The target is a transglycosylase SLT domain-containing protein from Streptomycetaceae, possibly a single domain of it. The site is a surface of helices and adjoining loops, addressed here by a 70-residue minibinder.

Target sequence: MERTSKPSYPDNLNGWVAEAVDVMRTRGIPGSAAAIHVAIEHESGGDPDATNYDDLNARAKNNSRGLMQVVPTTFRAYHVPGTSWDITDPVANICAACAYAADTYGSIDNVVATRCGGKCWKGY

Starting binder: QSLFDRILVGLKRLLRRALEAGLTEIAEQVESAIGSMDSYASENDDLEGPEVNRQFADMLRSLAREFAAQ

At the outset, the binder's first helix lies against the target's Asp103 to Gly106 segment, also reaching Tyr78 and Thr114, while its second helix meets target Ala60, Tyr105, Arg115 and Lys122. All structures and binding effects described here are computed, not measured. Each mutant carries substitutions in the binder and is compared with its parent, the best design up to that point.

## Mutant 1

Glu31Lys sharply decreases predicted affinity. The parent's Glu31 hydrogen-bonds to and rests against target Tyr105, and forms salt bridges with target Arg115 and Lys122. The mutant cannot be placed reliably on the target, plausibly because lysine brings a positive charge to an already positive patch.

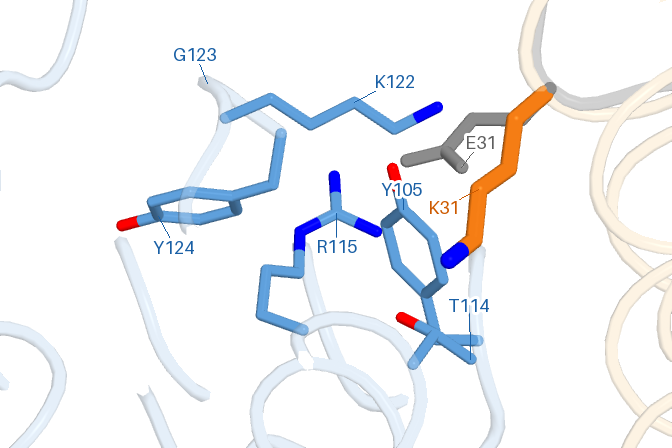
Glu31Lys, overlaid on the parent's pose near target Tyr105, Arg115 and Lys122, with the old side chain gray, the new one orange and target residues blue. Each close-up shows one of several predicted models, with close polar atoms joined by dashes; the discussion ignores those that don't recur across predictions.

## Mutant 2

Lys12Arg/Leu19Met/Ile34Ser scores far below the parent. Binder Lys12 bonds to target Tyr78 and Asp103, Leu19 lies on target Tyr105 and Thr114, and Ile34 grazes target Tyr100 and Thr104. No dependable binding mode emerges. Arginine keeps the charge, so altered shape or lost nonpolar bulk may matter, but the effects cannot be separated.

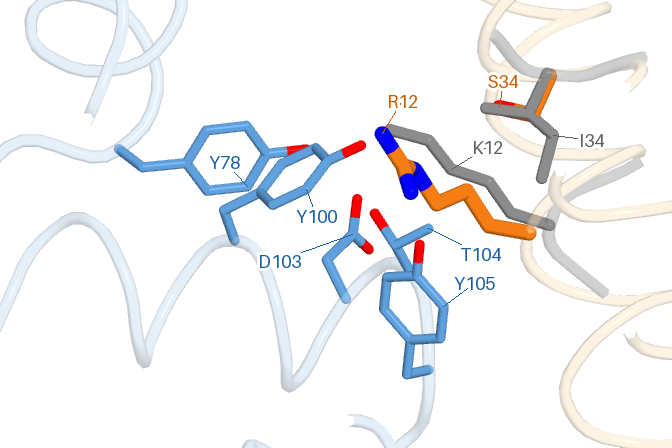
Lys12Arg and Ile34Ser, overlaid on the parent's pose near target Tyr78, Tyr100, Asp103 and Thr104.

## Mutant 3

With Glu48Asp, the modelled interaction gets weaker. This binder loop residue has no persistent contact with the target in the parent, so the contacts do not explain why shortening it leaves the placement uncertain.

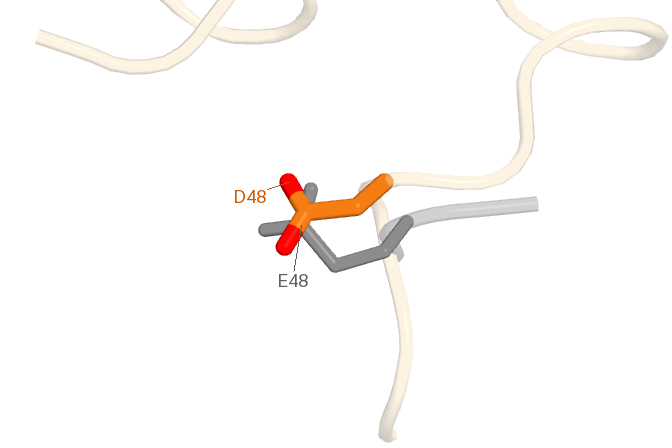
Glu48Asp, with no target residue near enough to draw.

## Mutant 4

Leu15Ala/Leu19Val/Asp38Glu causes a large decrease in predicted affinity. The binder's leucines cover target Thr104, Tyr105 and Thr114, whereas Asp38 only brushes target Tyr100. The complex is no longer well defined. Smaller side chains may leave the tyrosine poorly covered, although Asp38Glu could also contribute.

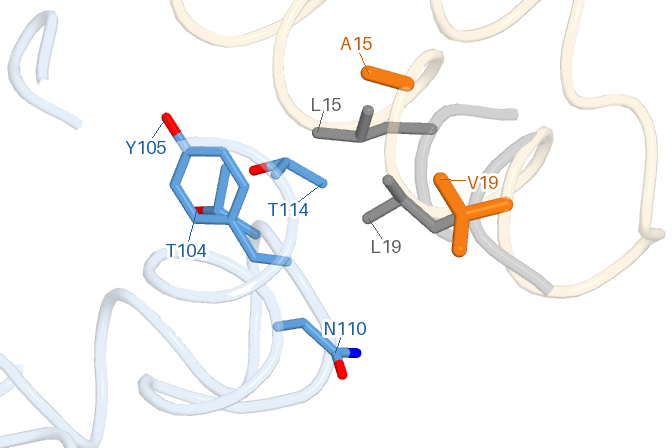
Leu19Val and Leu15Ala beside target Thr104, Tyr105, Asn110 and Thr114.

## Mutant 5

Val9Ile scores below the parent. Binder Val9 makes no lasting contact with the target, and the slightly larger isoleucine yields no reliable arrangement. The contacts offer no reason for the decline.

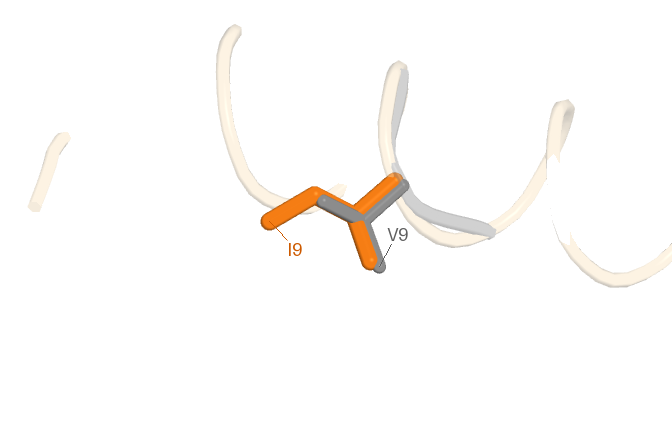
Val9Ile, with no target residue within drawing range.

## Mutant 6

The modelled interaction becomes much weaker with Lys12His/Arg16Trp/Glu31Asp, and the binder's position is unresolved. Histidine probably forfeits the salt bridge to target Asp103, tryptophan adds a bulky ring where Arg16 meets target Tyr105 and Gly106, and aspartate may fall short of Glu31's partners. Any of these could be responsible.

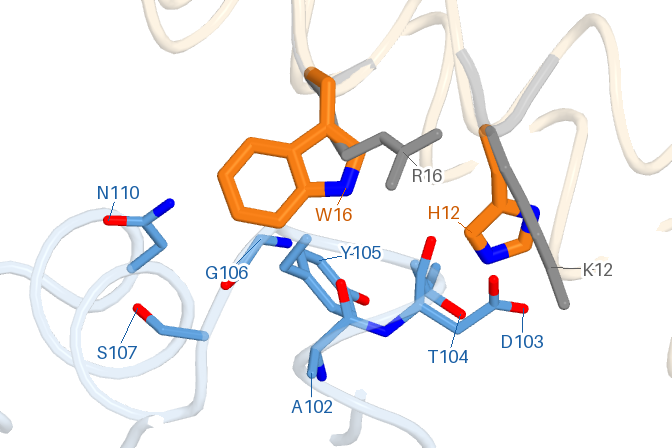
Arg16Trp and Lys12His, overlaid on the parent's pose along target Ala102 to Ser107.

## Mutant 7

Val9Ile/Lys12Ala/Leu19Phe greatly increases predicted affinity and becomes the new parent. The binder shifts on the target. Ile9 now nestles against target Ala77 and Tyr78, Ala12 retains only light contact in place of the lysine's polar bonds, and Phe19 sits on target Tyr105 without the leucine's contact to Thr114.

The binder's N-terminal end also engages: Gln1 hydrogen-bonds to the backbone of target Ala77, Phe4 leans on target Thr73, and Asp5 forms a salt bridge with target Arg76. Meanwhile, binder Leu15 and Glu31 lose their respective packing and hydrogen bond with target Tyr105, and Arg16 leaves target Gly106.

A small residue at position 12 may let the helix settle so that Ile9 reaches the target. Since Val9Ile alone lowers predicted affinity, its effect appears to depend on context, and the gain belongs to the combination.

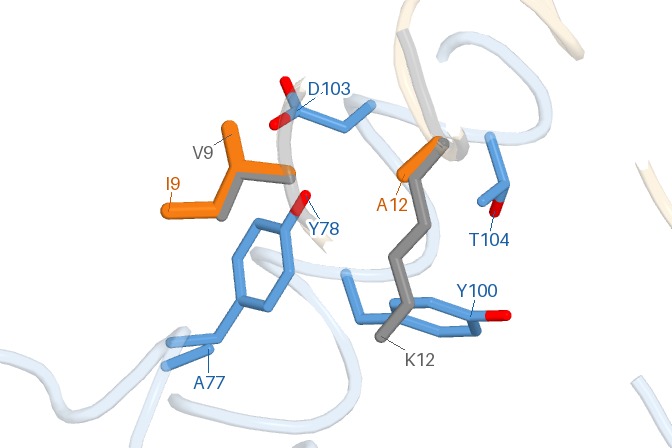
Lys12Ala and Val9Ile, with the old binder overlaid on the new pose, near target Ala77, Tyr78, Asp103 and Thr104.

## Mutant 8

Leu8Ala/Glu43Lys/Glu48Arg scores well below the new parent and has no clear docking position. In the parent, binder Leu8 skims target Thr73, Thr74 and Ala77, Glu43 lies at the edge of target Lys61, and Glu48 now pairs with target Arg76. Both charge reversals could introduce repulsion, while alanine removes nonpolar bulk.

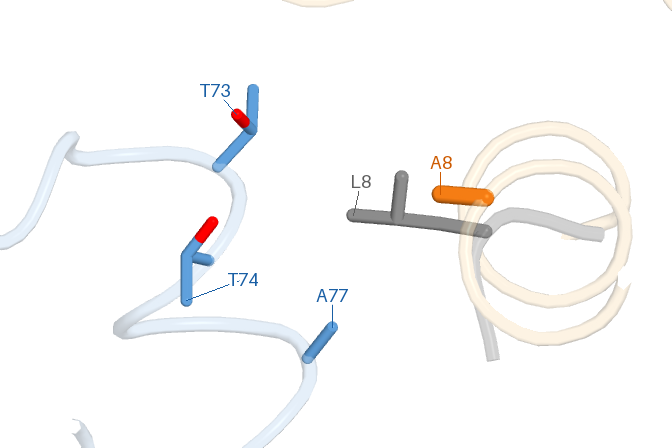
Leu8Ala beside target Thr73, Thr74 and Ala77.

## Mutant 9

Predicted affinity decreases steeply with Leu8Ser. Serine loses the leucine's light contact with target Thr73, Thr74 and Ala77, and binder Gln1 loses its hydrogen bond to the target. Added packing by binder Leu15, Arg16 and Phe19, on target Tyr105, Gly106 and Thr114 respectively, does not compensate. Leucine's nonpolar bulk may steady the start of the helix.

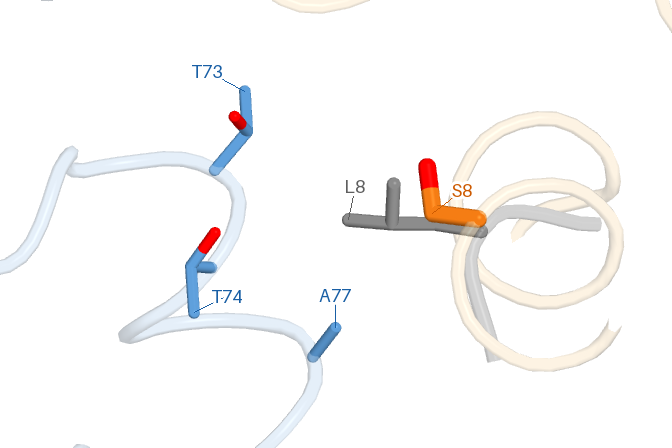
Leu8Ser beside target Thr73, Thr74 and Ala77.

## Mutant 10

Arg13Tyr makes the modelled interaction much weaker. The parent's Arg13 lies against target Asp103 and forms a salt bridge with it, which a neutral tyrosine cannot do. The mutant's placement is unreliable, suggesting that this charge pair helps anchor the helix.

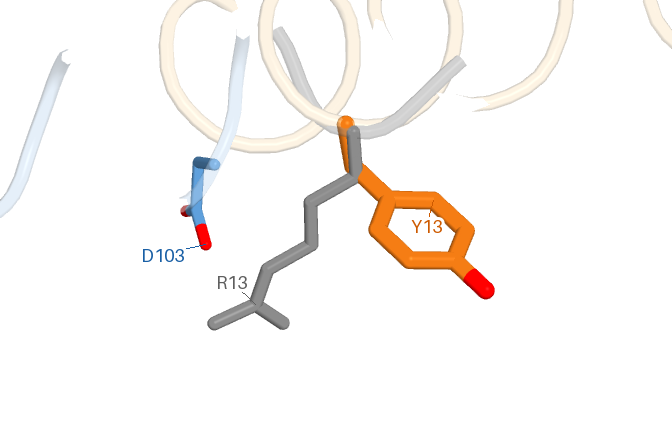
Arg13Tyr, overlaid on the parent's pose at target Asp103.

## Mutant 11

For Leu15Ile/Arg16Thr/Asp38Glu, predicted affinity decreases markedly and no convincing complex forms. Binder Leu15 rests on target Thr104, Arg16 spans target Asp103 to Tyr105 and hydrogen-bonds to the Ala102 backbone, and Asp38 grazes target Asn62, Val71 and Thr73. Threonine lacks arginine's reach, and two β-branched residues may strain the helix, though no substitution is isolated.

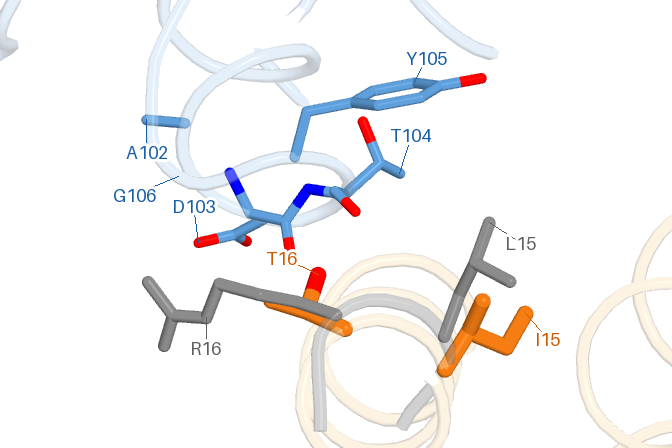
Arg16Thr and Leu15Ile, overlaid on the parent's pose along target Ala102 to Gly106.

## Mutant 12

Asp5Trp/Asp38Ser/Ala41Tyr scores far below the parent. Tryptophan removes the charge that pairs binder Asp5 with target Arg76, serine alters a marginal contact, and tyrosine replaces a small alanine set against target Asn62. Charge loss or crowding could account for the poorly defined binding mode.

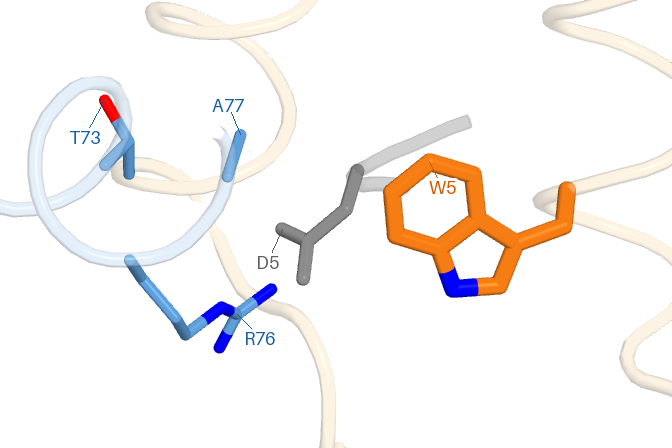
Asp5Trp, overlaid on the parent's pose near target Thr73, Arg76 and Ala77.

## Mutant 13

Asn44Asp weakens the modelled interaction substantially, leaving the binder without a settled position. Binder Asn44 makes only glancing contact with target Lys61. An added negative charge might seem suitable there, so the contacts do not account for the result.

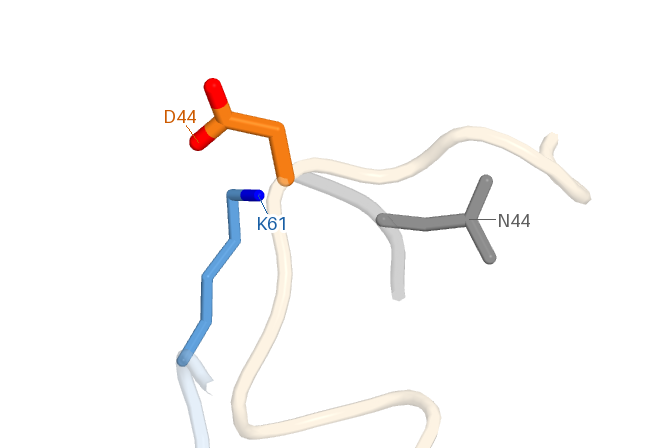
Asn44Asp, overlaid on the parent's pose at target Lys61.

## Mutant 14

A large decrease in predicted affinity follows Leu8Asn, with no trustworthy placement. Asparagine is nearer leucine's size than serine is, yet also fares poorly. Nonpolar character therefore seems important, either beside target Thr73, Thr74 and Ala77 or within the binder's own fold.

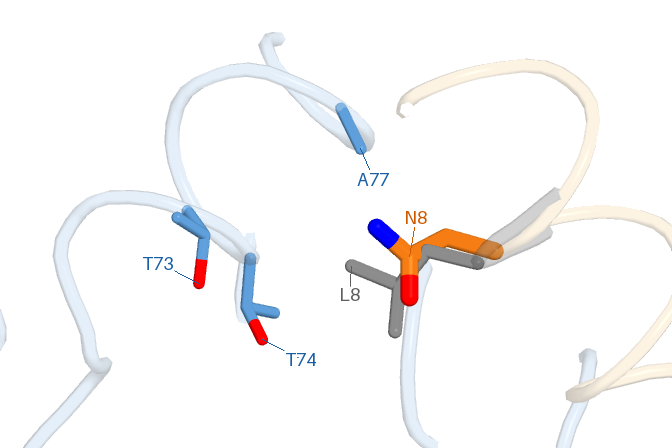
Leu8Asn, overlaid on the parent's pose near target Thr73, Thr74 and Ala77.

## Mutant 15

Leu15Phe/Ala41Ser/Asp45Asn scores well below the parent, and its interface is indeterminate. Phenylalanine may crowd target Thr104, serine adds polarity where alanine meets target Asn62, and asparagine removes the charge behind binder Asp45's salt bridge with target Lys61. Their individual shares are unknown.

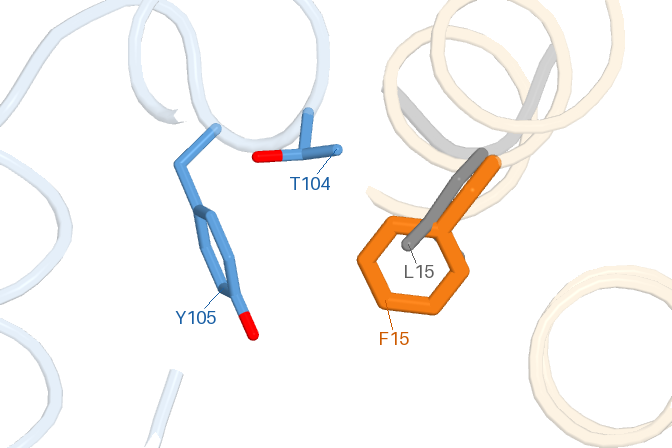
Leu15Phe, overlaid on the parent's pose near target Thr104 and Tyr105.

## Mutant 16

With Phe19Ile/Asp38Met/Glu43Asp, the modelled interaction gets far weaker and no consistent arrangement is found. Isoleucine takes away the ring that lies on target Tyr105, methionine puts a long nonpolar chain near target Asn62 and Thr73, and aspartate shortens a side chain just reaching target Lys61. Lost aromatic packing is one possible cause.

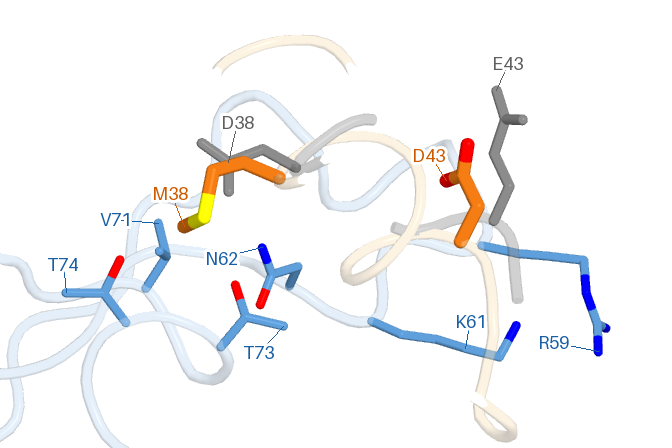
Asp38Met and Glu43Asp, overlaid on the parent's pose near target Lys61, Asn62, Val71 and Thr73.

## Mutant 17

Asp38Asn greatly increases predicted affinity and is retained. Where aspartate only brushes the target, Asn38 hydrogen-bonds to target Thr73 and, through its backbone, to target Asn62. Binder Leu15 regains target Tyr105, Arg16 trades that tyrosine for target Gly106, and Phe19 reaches target Asn110.

A neutral amide of similar size can both donate and accept hydrogen bonds, and probably costs less to bury than a carboxylate. Glutamate, serine and methionine appear here only alongside other substitutions, so their own effects remain uncertain.

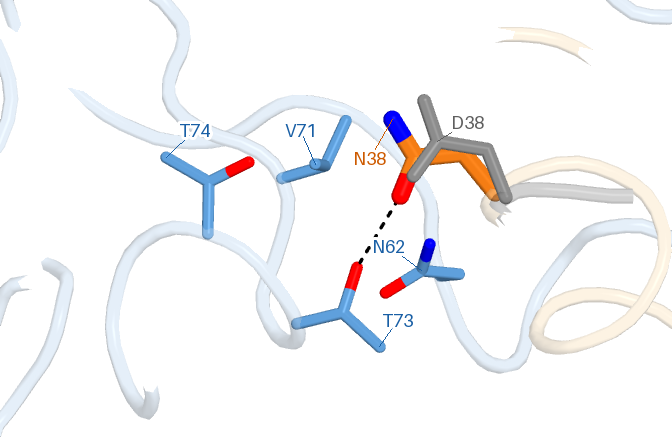
Asp38Asn beside target Asn62, Val71, Thr73 and Thr74.

## Resulting design

The best design overall is Val9Ile/Lys12Ala/Leu19Phe/Asp38Asn, which scores far above the starting binder and has a confidently predicted interface.

Final sequence: QSLFDRILIGLARLLRRAFEAGLTEIAEQVESAIGSMNSYASENDDLEGPEVNRQFADMLRSLAREFAAQ

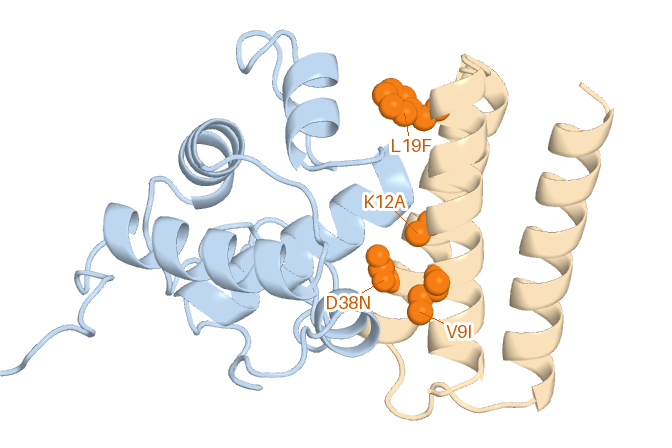
The final complex, with the target pale blue, the binder pale orange and side chains that differ from the start as orange spheres.

The predictions favor a first helix with nonpolar side chains along the target: Phe4 on target Thr73, Ile9 on target Ala77 and Tyr78, Leu15 on target Thr104 and Tyr105, and Phe19 on target Tyr105, Asn110 and Thr114. Ile9, Phe19 and the small Ala12 are supported as a set. Binder Leu8 is best kept despite its slight contact.

Around this packing, the predictions favor complementary charges, with binder Asp5, Arg13 and Asp45 facing target Arg76, Asp103 and Lys61, respectively, and the long Arg16 lying along target Asp103, Thr104 and Gly106. On the second helix, they favor a neutral amide at position 38 for target Asn62 and Thr73. Nearby, the small Ala41 fits against target Asn62 and Ser42 bonds to the target's Arg59 backbone, while Glu31 again hydrogen-bonds to target Tyr105.

Changes to avoid in the binder are polar residues at position 8, loss of Arg13's charge, a positive charge at position 31 and aspartate at positions 44 or 48, the results at 31 and 48 coming from the starting pose.